The starting design was an 83-residue helical minibinder that lay with its third and fifth helices against a largely helical patch of its target, a translational machinery protein from Pseudomonadota.

Target sequence: MSVSHAVVWLDHQHAQILNPDAPEAPAVMLHAHAYQTRQHGSRVRTEHEFFGAVCDALSKAGEILVTGGHTAQADFRHYVGKHRAALAPQIAGWEILDRPTEAQLRVYAQHYFRRHDRMTGDTPLR

Starting design: SLEDLDGLSAEELIEYFREQAERVQNAEEADDLLWDILEMYSDDFSEEQKREFKSIFDEVYNRYKDDGDILEQSRRAYERYIQ

The predicted pose of the binder on its target:
Amino acid sequence: MSVSHAVVWLDHQHAQILNPDAPEAPAVMLHAHAYQTRQHGSRVRTEHEFFGAVCDALSKAGEILVTGGHTAQADFRHYVGKHRAALAPQIAGWEILDRPTEAQLRVYAQHYFRRHDRMTGDTPLR
Amino acid sequence: SLEDLDGLSAEELIEYFREQAERVQNAEEADDLLWDILEMYSDDFSEEQKREFKSIFDEVYNRYKDDGDILEQSRRAYERYIQ
């Protein structure tokens, strides 16, 4: 039985999430939203709520590939470690990609997970 | 929690963060406080209130900035959105 996969590409305001094993399913698109109902809103709070939504969308996948620019990945990695540490074991890797199309992201993730799954065959890596 | 802070006025937040800044004992606590300050920083504050938030941030940051990379992301967010 195969492990379920997800890949995300993100920057500080946008995320594209897809299952590379499900070619008929379209990517899920997430965007940062400013909330106007709070007494005190902030851009940092908006970014953290956005990163939280990305984590929620990724939470059910068995293996996750995170992609994005260097700075956005570093900030997302920090957010995960501080606020969503339970997700960290599901993240198989971190790769820098510059604004891929949905098709490019899907092909990249398919290749990544084929290589990754081969390395985790009958004998678990140590 | 952030929910507890949502009901405070800007002046009440400033007093709260000053008190918390006095109690910080290590870089991990400093980083947690810096993130709370950033998450409550509003573009709608007066210029004086904004200066007070920045002053508290800078005071805590400067106390612990040399403890490795712990404060790197909070400082980067400050520069991106506030500075």

All structures were generated by a model, and all effects on binding were predicted from those interfaces, not measured.

On binder helix 3, Trp35 nestled among target Val44, His48, His78 and Lys82, while Asp31 and Asp32 formed salt bridges to that lysine. Binder Leu38 and Glu39 lay near target Ser42. From helix 5, Arg80 paired with target Glu47 and Asp75, and Tyr81 hydrogen-bonded to the same glutamate. Elsewhere, binder Leu2 and Asp6 met target Arg45, and binder Asp43 paired with target Arg43.

The first variant, Q73S, shortened a helix 5 glutamine that rested against target His78. The modelled interaction got stronger. Ser73 kept that contact and hydrogen-bonded to target Asp75, while binder Asp31 and Trp35 gained hydrogen bonds to target His78. A small polar side chain may have let both helices settle around the histidine. This became the working design.

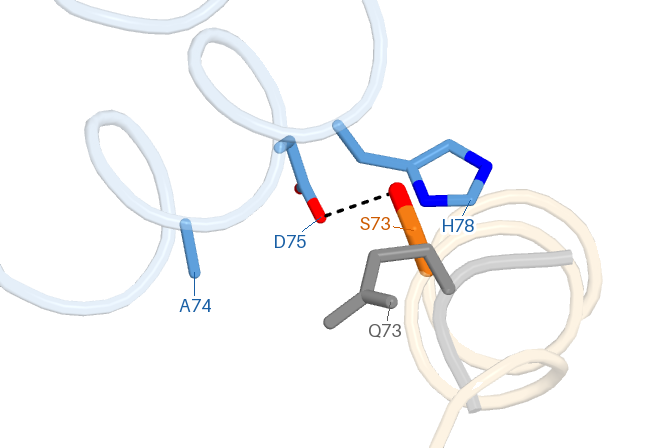
Q73S near target Asp75 and His78, with the old side chain gray, the new one orange and target residues blue. Each close-up shows one of several predicted models, with close polar atoms joined by dashes; only those that persist from model to model count as bonds in the text.

E39H replaced the helix 3 glutamate that leaned on target Arg45 and hydrogen-bonded to target His48 and, through backbone, Ser42. It was predicted to be neutral and was not kept. Histidine preserved those contacts and also reached target Val44, suggesting that a negative charge was dispensable here.

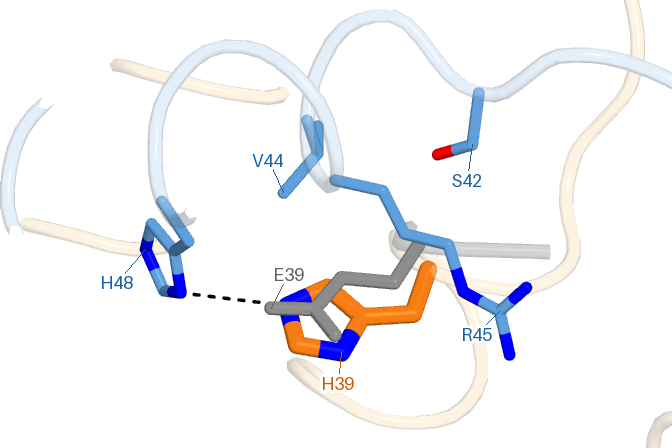
E39H with target Ser42, Val44, Arg45 and His48.

The next variant combined S9Q, D32E, E39D and S42T. Binder Ser9 had no steady partner and Ser42 only grazed the target, whereas Asp32 and Glu39 engaged target Lys82 and His48, respectively. The set was predicted to diminish binding greatly. Glu32 kept its salt bridge and Asp39 made one with target Arg45, but the hydrogen bond to His48 vanished, as did that from binder Trp35 to target His78. Reach may matter more than charge at position 39, although E39D was not tested alone.

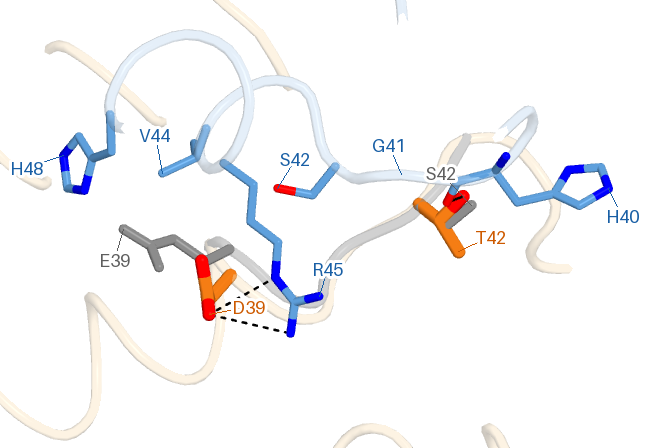
E39D and S42T beside target His40, Gly41, Arg45 and His48.

D43N, R76Q, A77N and R80M came together. Binder Asp43 had paired with target Arg43, binder Arg76 and Arg80 with target Asp75, and Ala77 had just brushed target Val44. The modelled interaction got much weaker, and the binder could not be placed reliably. Losing charges complementary to the target was a plausible cause, though no single mutation could be blamed.

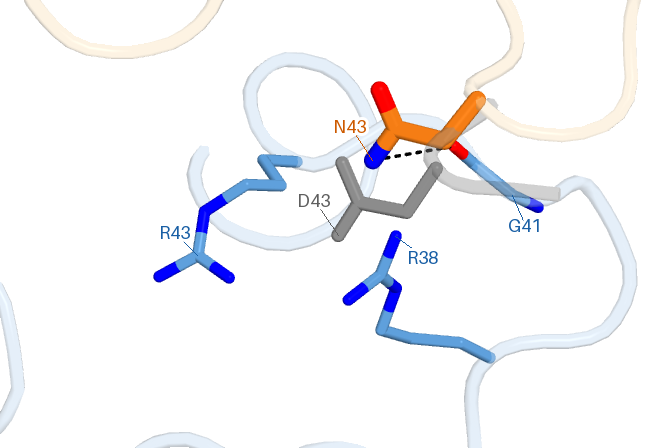
D43N with target Arg38, Gly41 and Arg43.

Another variant carried A10N, E39N, S73R and R80Y. Binder Ala10 lay off the interface, Glu39 bonded to target His48, and Ser73 and Arg80 both engaged target Asp75. It was predicted to be strongly deleterious. The binder adopted a different pose, with Asn39 at target Met29, Arg73 paired with target Glu102, and Tyr80 against target Glu24, Ala25 and Pro26. The altered face apparently no longer suited the original site.

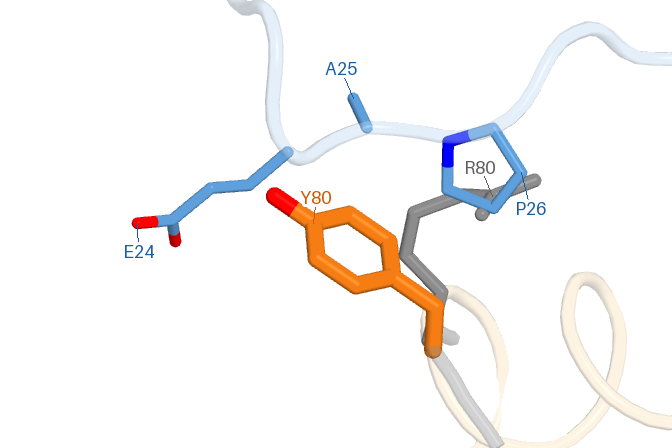
R80Y in superposed binders, with target Glu24, Ala25 and Pro26.

Y41A, S73A, R76A and R80E changed a loop tyrosine that skimmed target Gly41 and Ser42, along with the helix 5 partners of target Asp75. Predicted binding fell sharply. Ala73 still touched target His78, but Ala76 and Glu80 had no lasting contacts, and new packing at target His40 and His48 did not compensate. Glu80 was probably repelled by the acidic patch that arginine had matched.

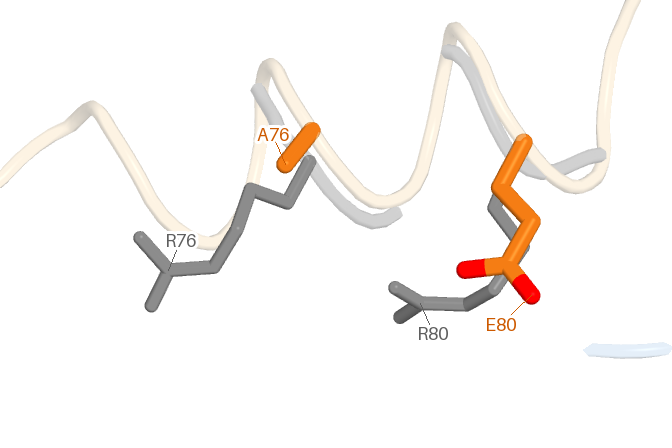
R80E and R76A in superposed binders, with no target residues drawn.

L8I, Y41L, R76Y and Y81F followed. Binder Leu8 and Tyr41 had little or no contact, Arg76 met target Thr71 and Asp75, and Tyr81 bonded to target Glu47. The modelled interaction became far weaker. Both new rings retained packing, but the salt bridge from position 76 and the hydrogen bond to Glu47 were gone, and contacts around target Lys82 rearranged. Packing seemed a poor substitute for polar partners at these acids.

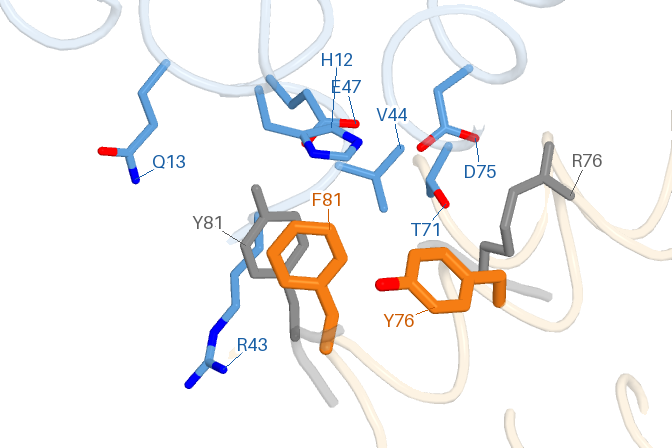
Y81F and R76Y with target Arg43, Glu47, Thr71 and Asp75.

A77L enlarged the helix 5 alanine that scarcely reached target Val44. The modelled interaction stayed about the same, so alanine remained. Leu77 now sat against the valine, but binder Trp35 exchanged its Val44 contact and His78 hydrogen bond for packing with target Tyr79 and His83. The site evidently had room, and gains and losses may have cancelled.

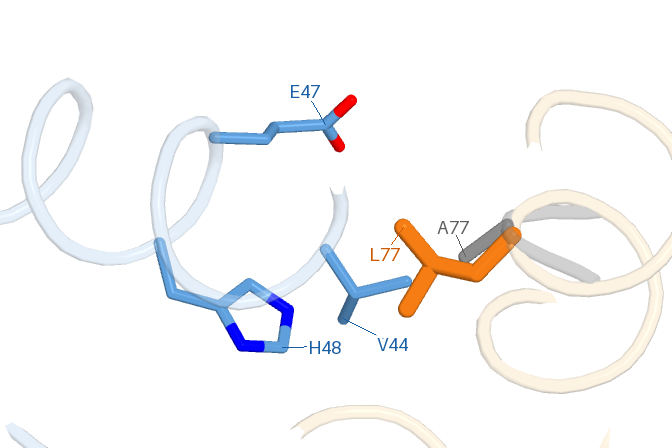
A77L with target Val44, Glu47 and His48.

M40F put a ring in place of a helix 3 methionine that lightly touched target Ser42 and Arg45. The mutation was predicted to be highly deleterious. Phe40 lay against target Arg45 and nothing was lost elsewhere, so the contacts did not explain the result.

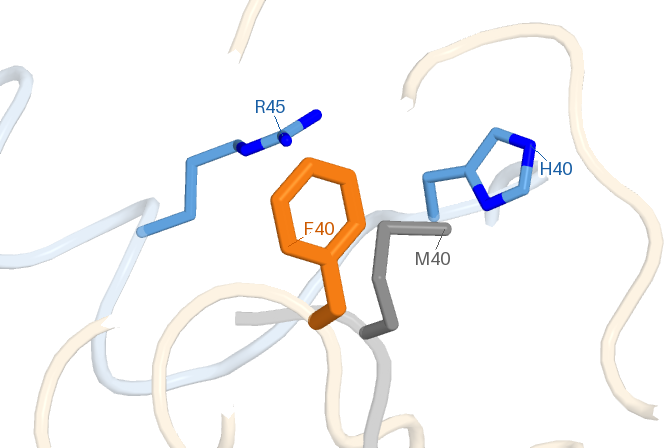
M40F with target His40 and Arg45.

L38I, E39Y, S73D and R76E altered both contact helices, where binder Leu38 had met target Val44, Glu39 target His48, and Ser73 and Arg76 target Asp75. The variant was predicted to diminish binding severely and yielded no dependable pose. New acids facing Asp75 would be expected to repel it, and the changed shapes on helix 3 may have added to the mismatch.

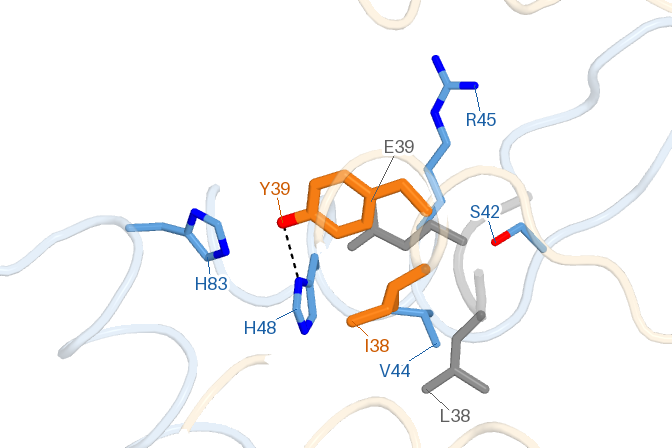
E39Y and L38I with target Ser42, Val44, Arg45 and His48.

Y81F, now alone, removed the hydroxyl from a tyrosine that lay across target Arg43, Val44 and Glu47 and hydrogen-bonded to the last. The modelled interaction got much weaker. Phe81 kept the packing and made a backbone hydrogen bond to Arg43, but could not bond to Glu47. Binder Trp35 also lost its bond to target His78. The hydroxyl thus appeared important, probably as a donor to the glutamate.

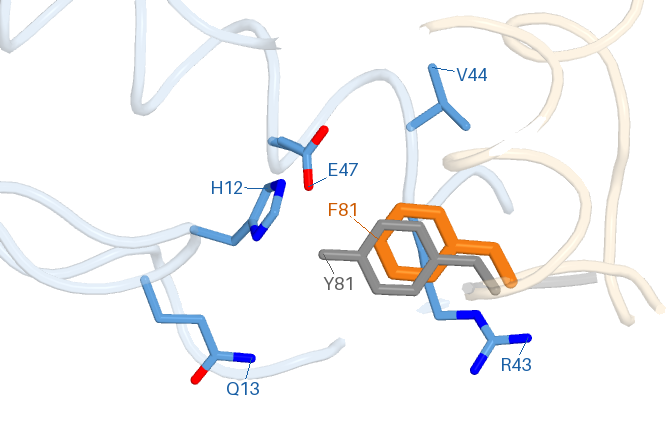
Y81F with target Arg43, Val44 and Glu47.

In the next variant, L13Q accompanied E39F, R80S and Y81W. Binder Leu13 had no stable contact, Glu39 bonded to target His48, and Arg80 and Tyr81 converged on target Glu47. The combination was predicted to be very deleterious, and its placement was too uncertain for contacts to be read. Removing polar partners from both helices was the likely problem.

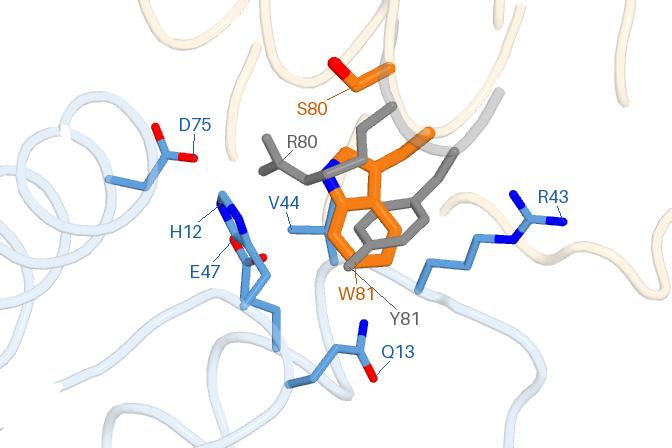
Y81W and R80S with target His12, Arg43, Glu47 and Asp75.

G7K, E39H, F45A and V60I changed only one steady interface residue, Glu39, the partner of target Ser42, Arg45 and His48. The predicted effect was neutral, and the working design stood. His39 touched target Val44 and Arg45 and kept the His48 hydrogen bond, though not the backbone bond to Ser42. Histidine again seemed an adequate replacement.

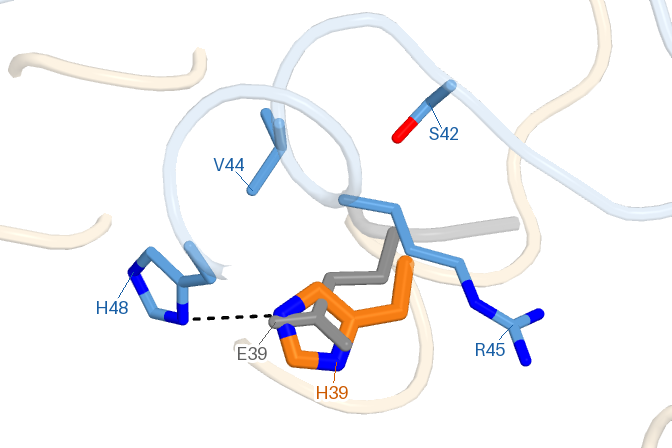
E39H in this variant, with target Ser42, Val44, Arg45 and His48.

A10M lengthened a helix 2 residue that had no regular contact with the target. It was predicted to diminish binding. Met10 only grazed target His40, which offered no clear explanation.

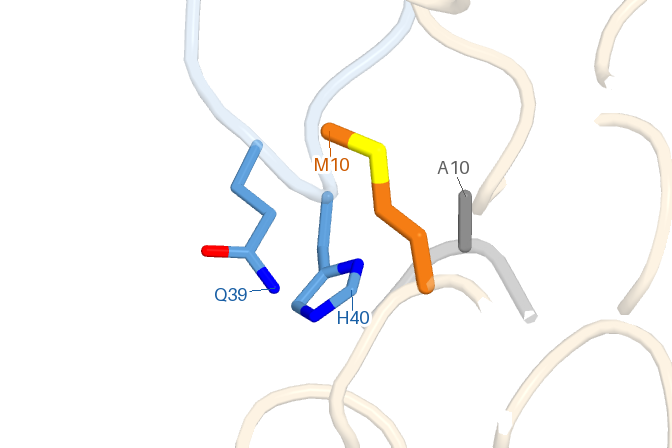
A10M near target Gln39 and His40.

E15A, E39H, D58E and A77Y were made together. Binder Glu15 and Asp58 lay off the interface, Glu39 bonded to target His48, and Ala77 brushed target Val44. The variant was predicted to boost binding and became the working design, with Q73S retained. Tyr77 fitted against target Val44, Glu47, His48 and Asp75 and hydrogen-bonded to Glu47, while His39 both pressed against and bonded to target His48. Binder Tyr41 gained a backbone bond to target Ser42. Ser73 switched its hydrogen bond from target Asp75 to His78, which lost its bonds to binder Asp31 and Trp35. Filling spare room with a polar-tipped ring was a plausible source of the gain, since E39H and A77L had each been neutral, but A77Y was never isolated.

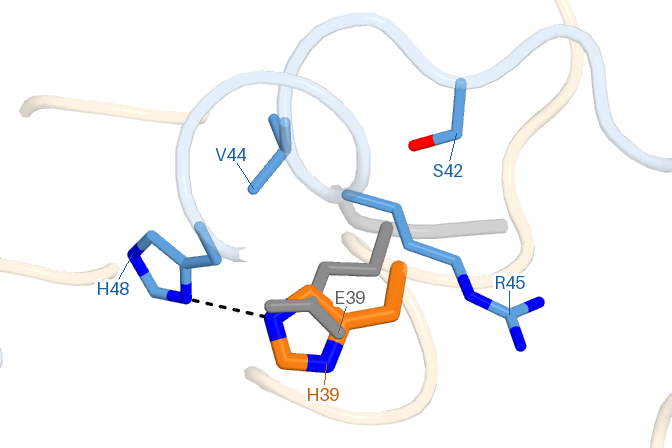
E39H among target Ser42, Val44, Arg45 and His48.

L38N made a polar residue of the helix 3 leucine that covered target Val44 and formed a backbone bond to target Ser42. The modelled interaction got far weaker, with no trustworthy pose. Asparagine is close to leucine in size, which suggested that the valine needed a hydrophobic neighbor here.

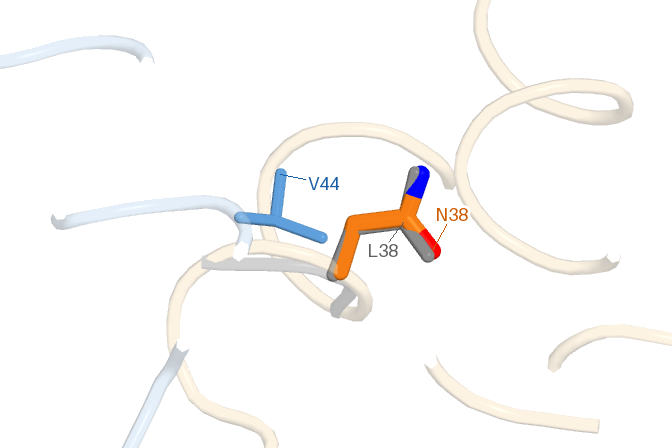
L38N overlaid on the working design's pose, with target Val44.

H39N replaced the histidine lying against target Val44, Arg45 and His48. The mutation was predicted to be deleterious. Asn39 kept the Arg45 contact and the backbone bond to target Ser42 but lost Val44 and His48. Like aspartate earlier, it was probably too short to make the His48 hydrogen bond available to glutamate and histidine.

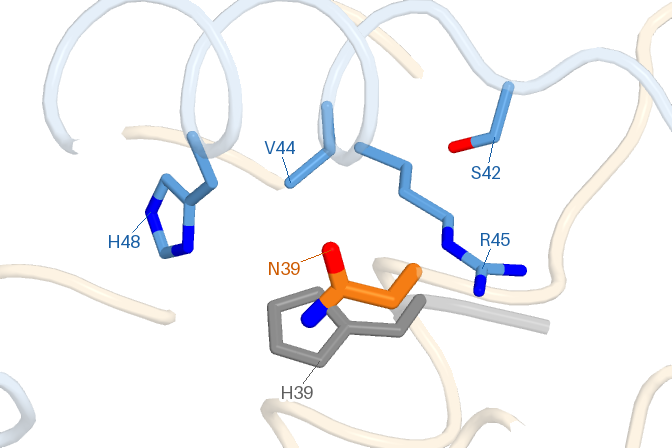
H39N with target Ser42, Val44, Arg45 and His48.

L2Y, D31Y, S42H and D43E changed binder residues that touched target Arg45, Lys82, Gly41 and Arg43, respectively. The modelled interaction weakened greatly. Tyr2 stayed at target Arg45, Tyr31 bonded to target His78, and His42 bonded to the backbone of target His40. However, the salt bridges from positions 31 and 43 disappeared, as did backbone bonds involving binder Leu38 and Tyr81. These losses may have outweighed the added packing.

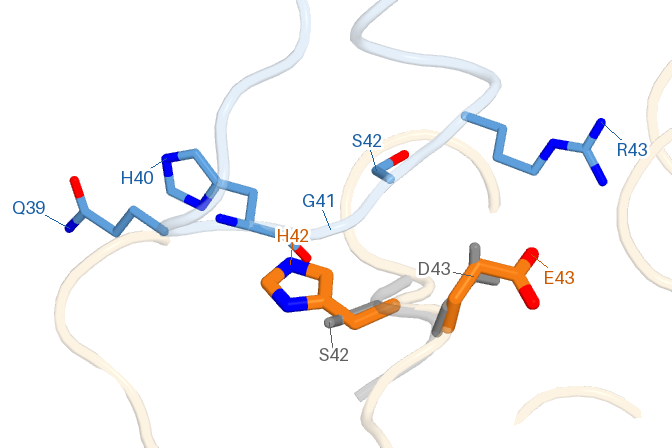
S42H and D43E with target His40, Gly41, Ser42 and Arg43.

The best design overall carried E15A, E39H, D58E, Q73S and A77Y. Its interface was modelled with confidence, and its predicted binding was far stronger than that of the starting design.

Final design: SLEDLDGLSAEELIAYFREQAERVQNAEEADDLLWDILHMYSDDFSEEQKREFKSIFEEVYNRYKDDGDILESSRRYYERYIQ

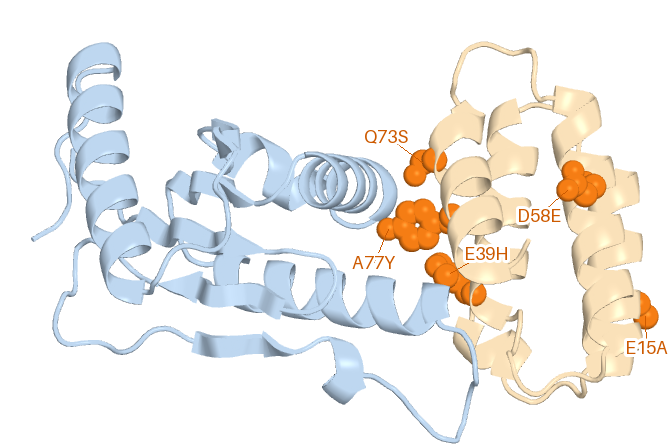
The final complex, with the target pale blue, the binder pale orange and side chains that differ from the start as orange spheres.

Taken together, the predictions favored a binder that covered target Val44 with nonpolar surface and gave the surrounding polar residues matching partners. On helix 3, that meant hydrophobic Leu38, beside the untested Trp35, and histidine or glutamate at position 39 to reach target His48. On helix 5, they favored small, polar Ser73 near target His78 and Tyr81 with its hydroxyl directed at target Glu47. Support for Tyr77, for Arg76 and Arg80 opposite target Asp75, and for Asp31 and Asp43 opposite target Lys82 and Arg43 came only from combined mutations.

The predictions argued against polar asparagine at binder position 38, a short side chain at 39, phenylalanine at 40 or 81, and methionine at 10. Less directly, they also disfavored acids facing target Glu47 and Asp75, and trading salt bridges for extra bulk.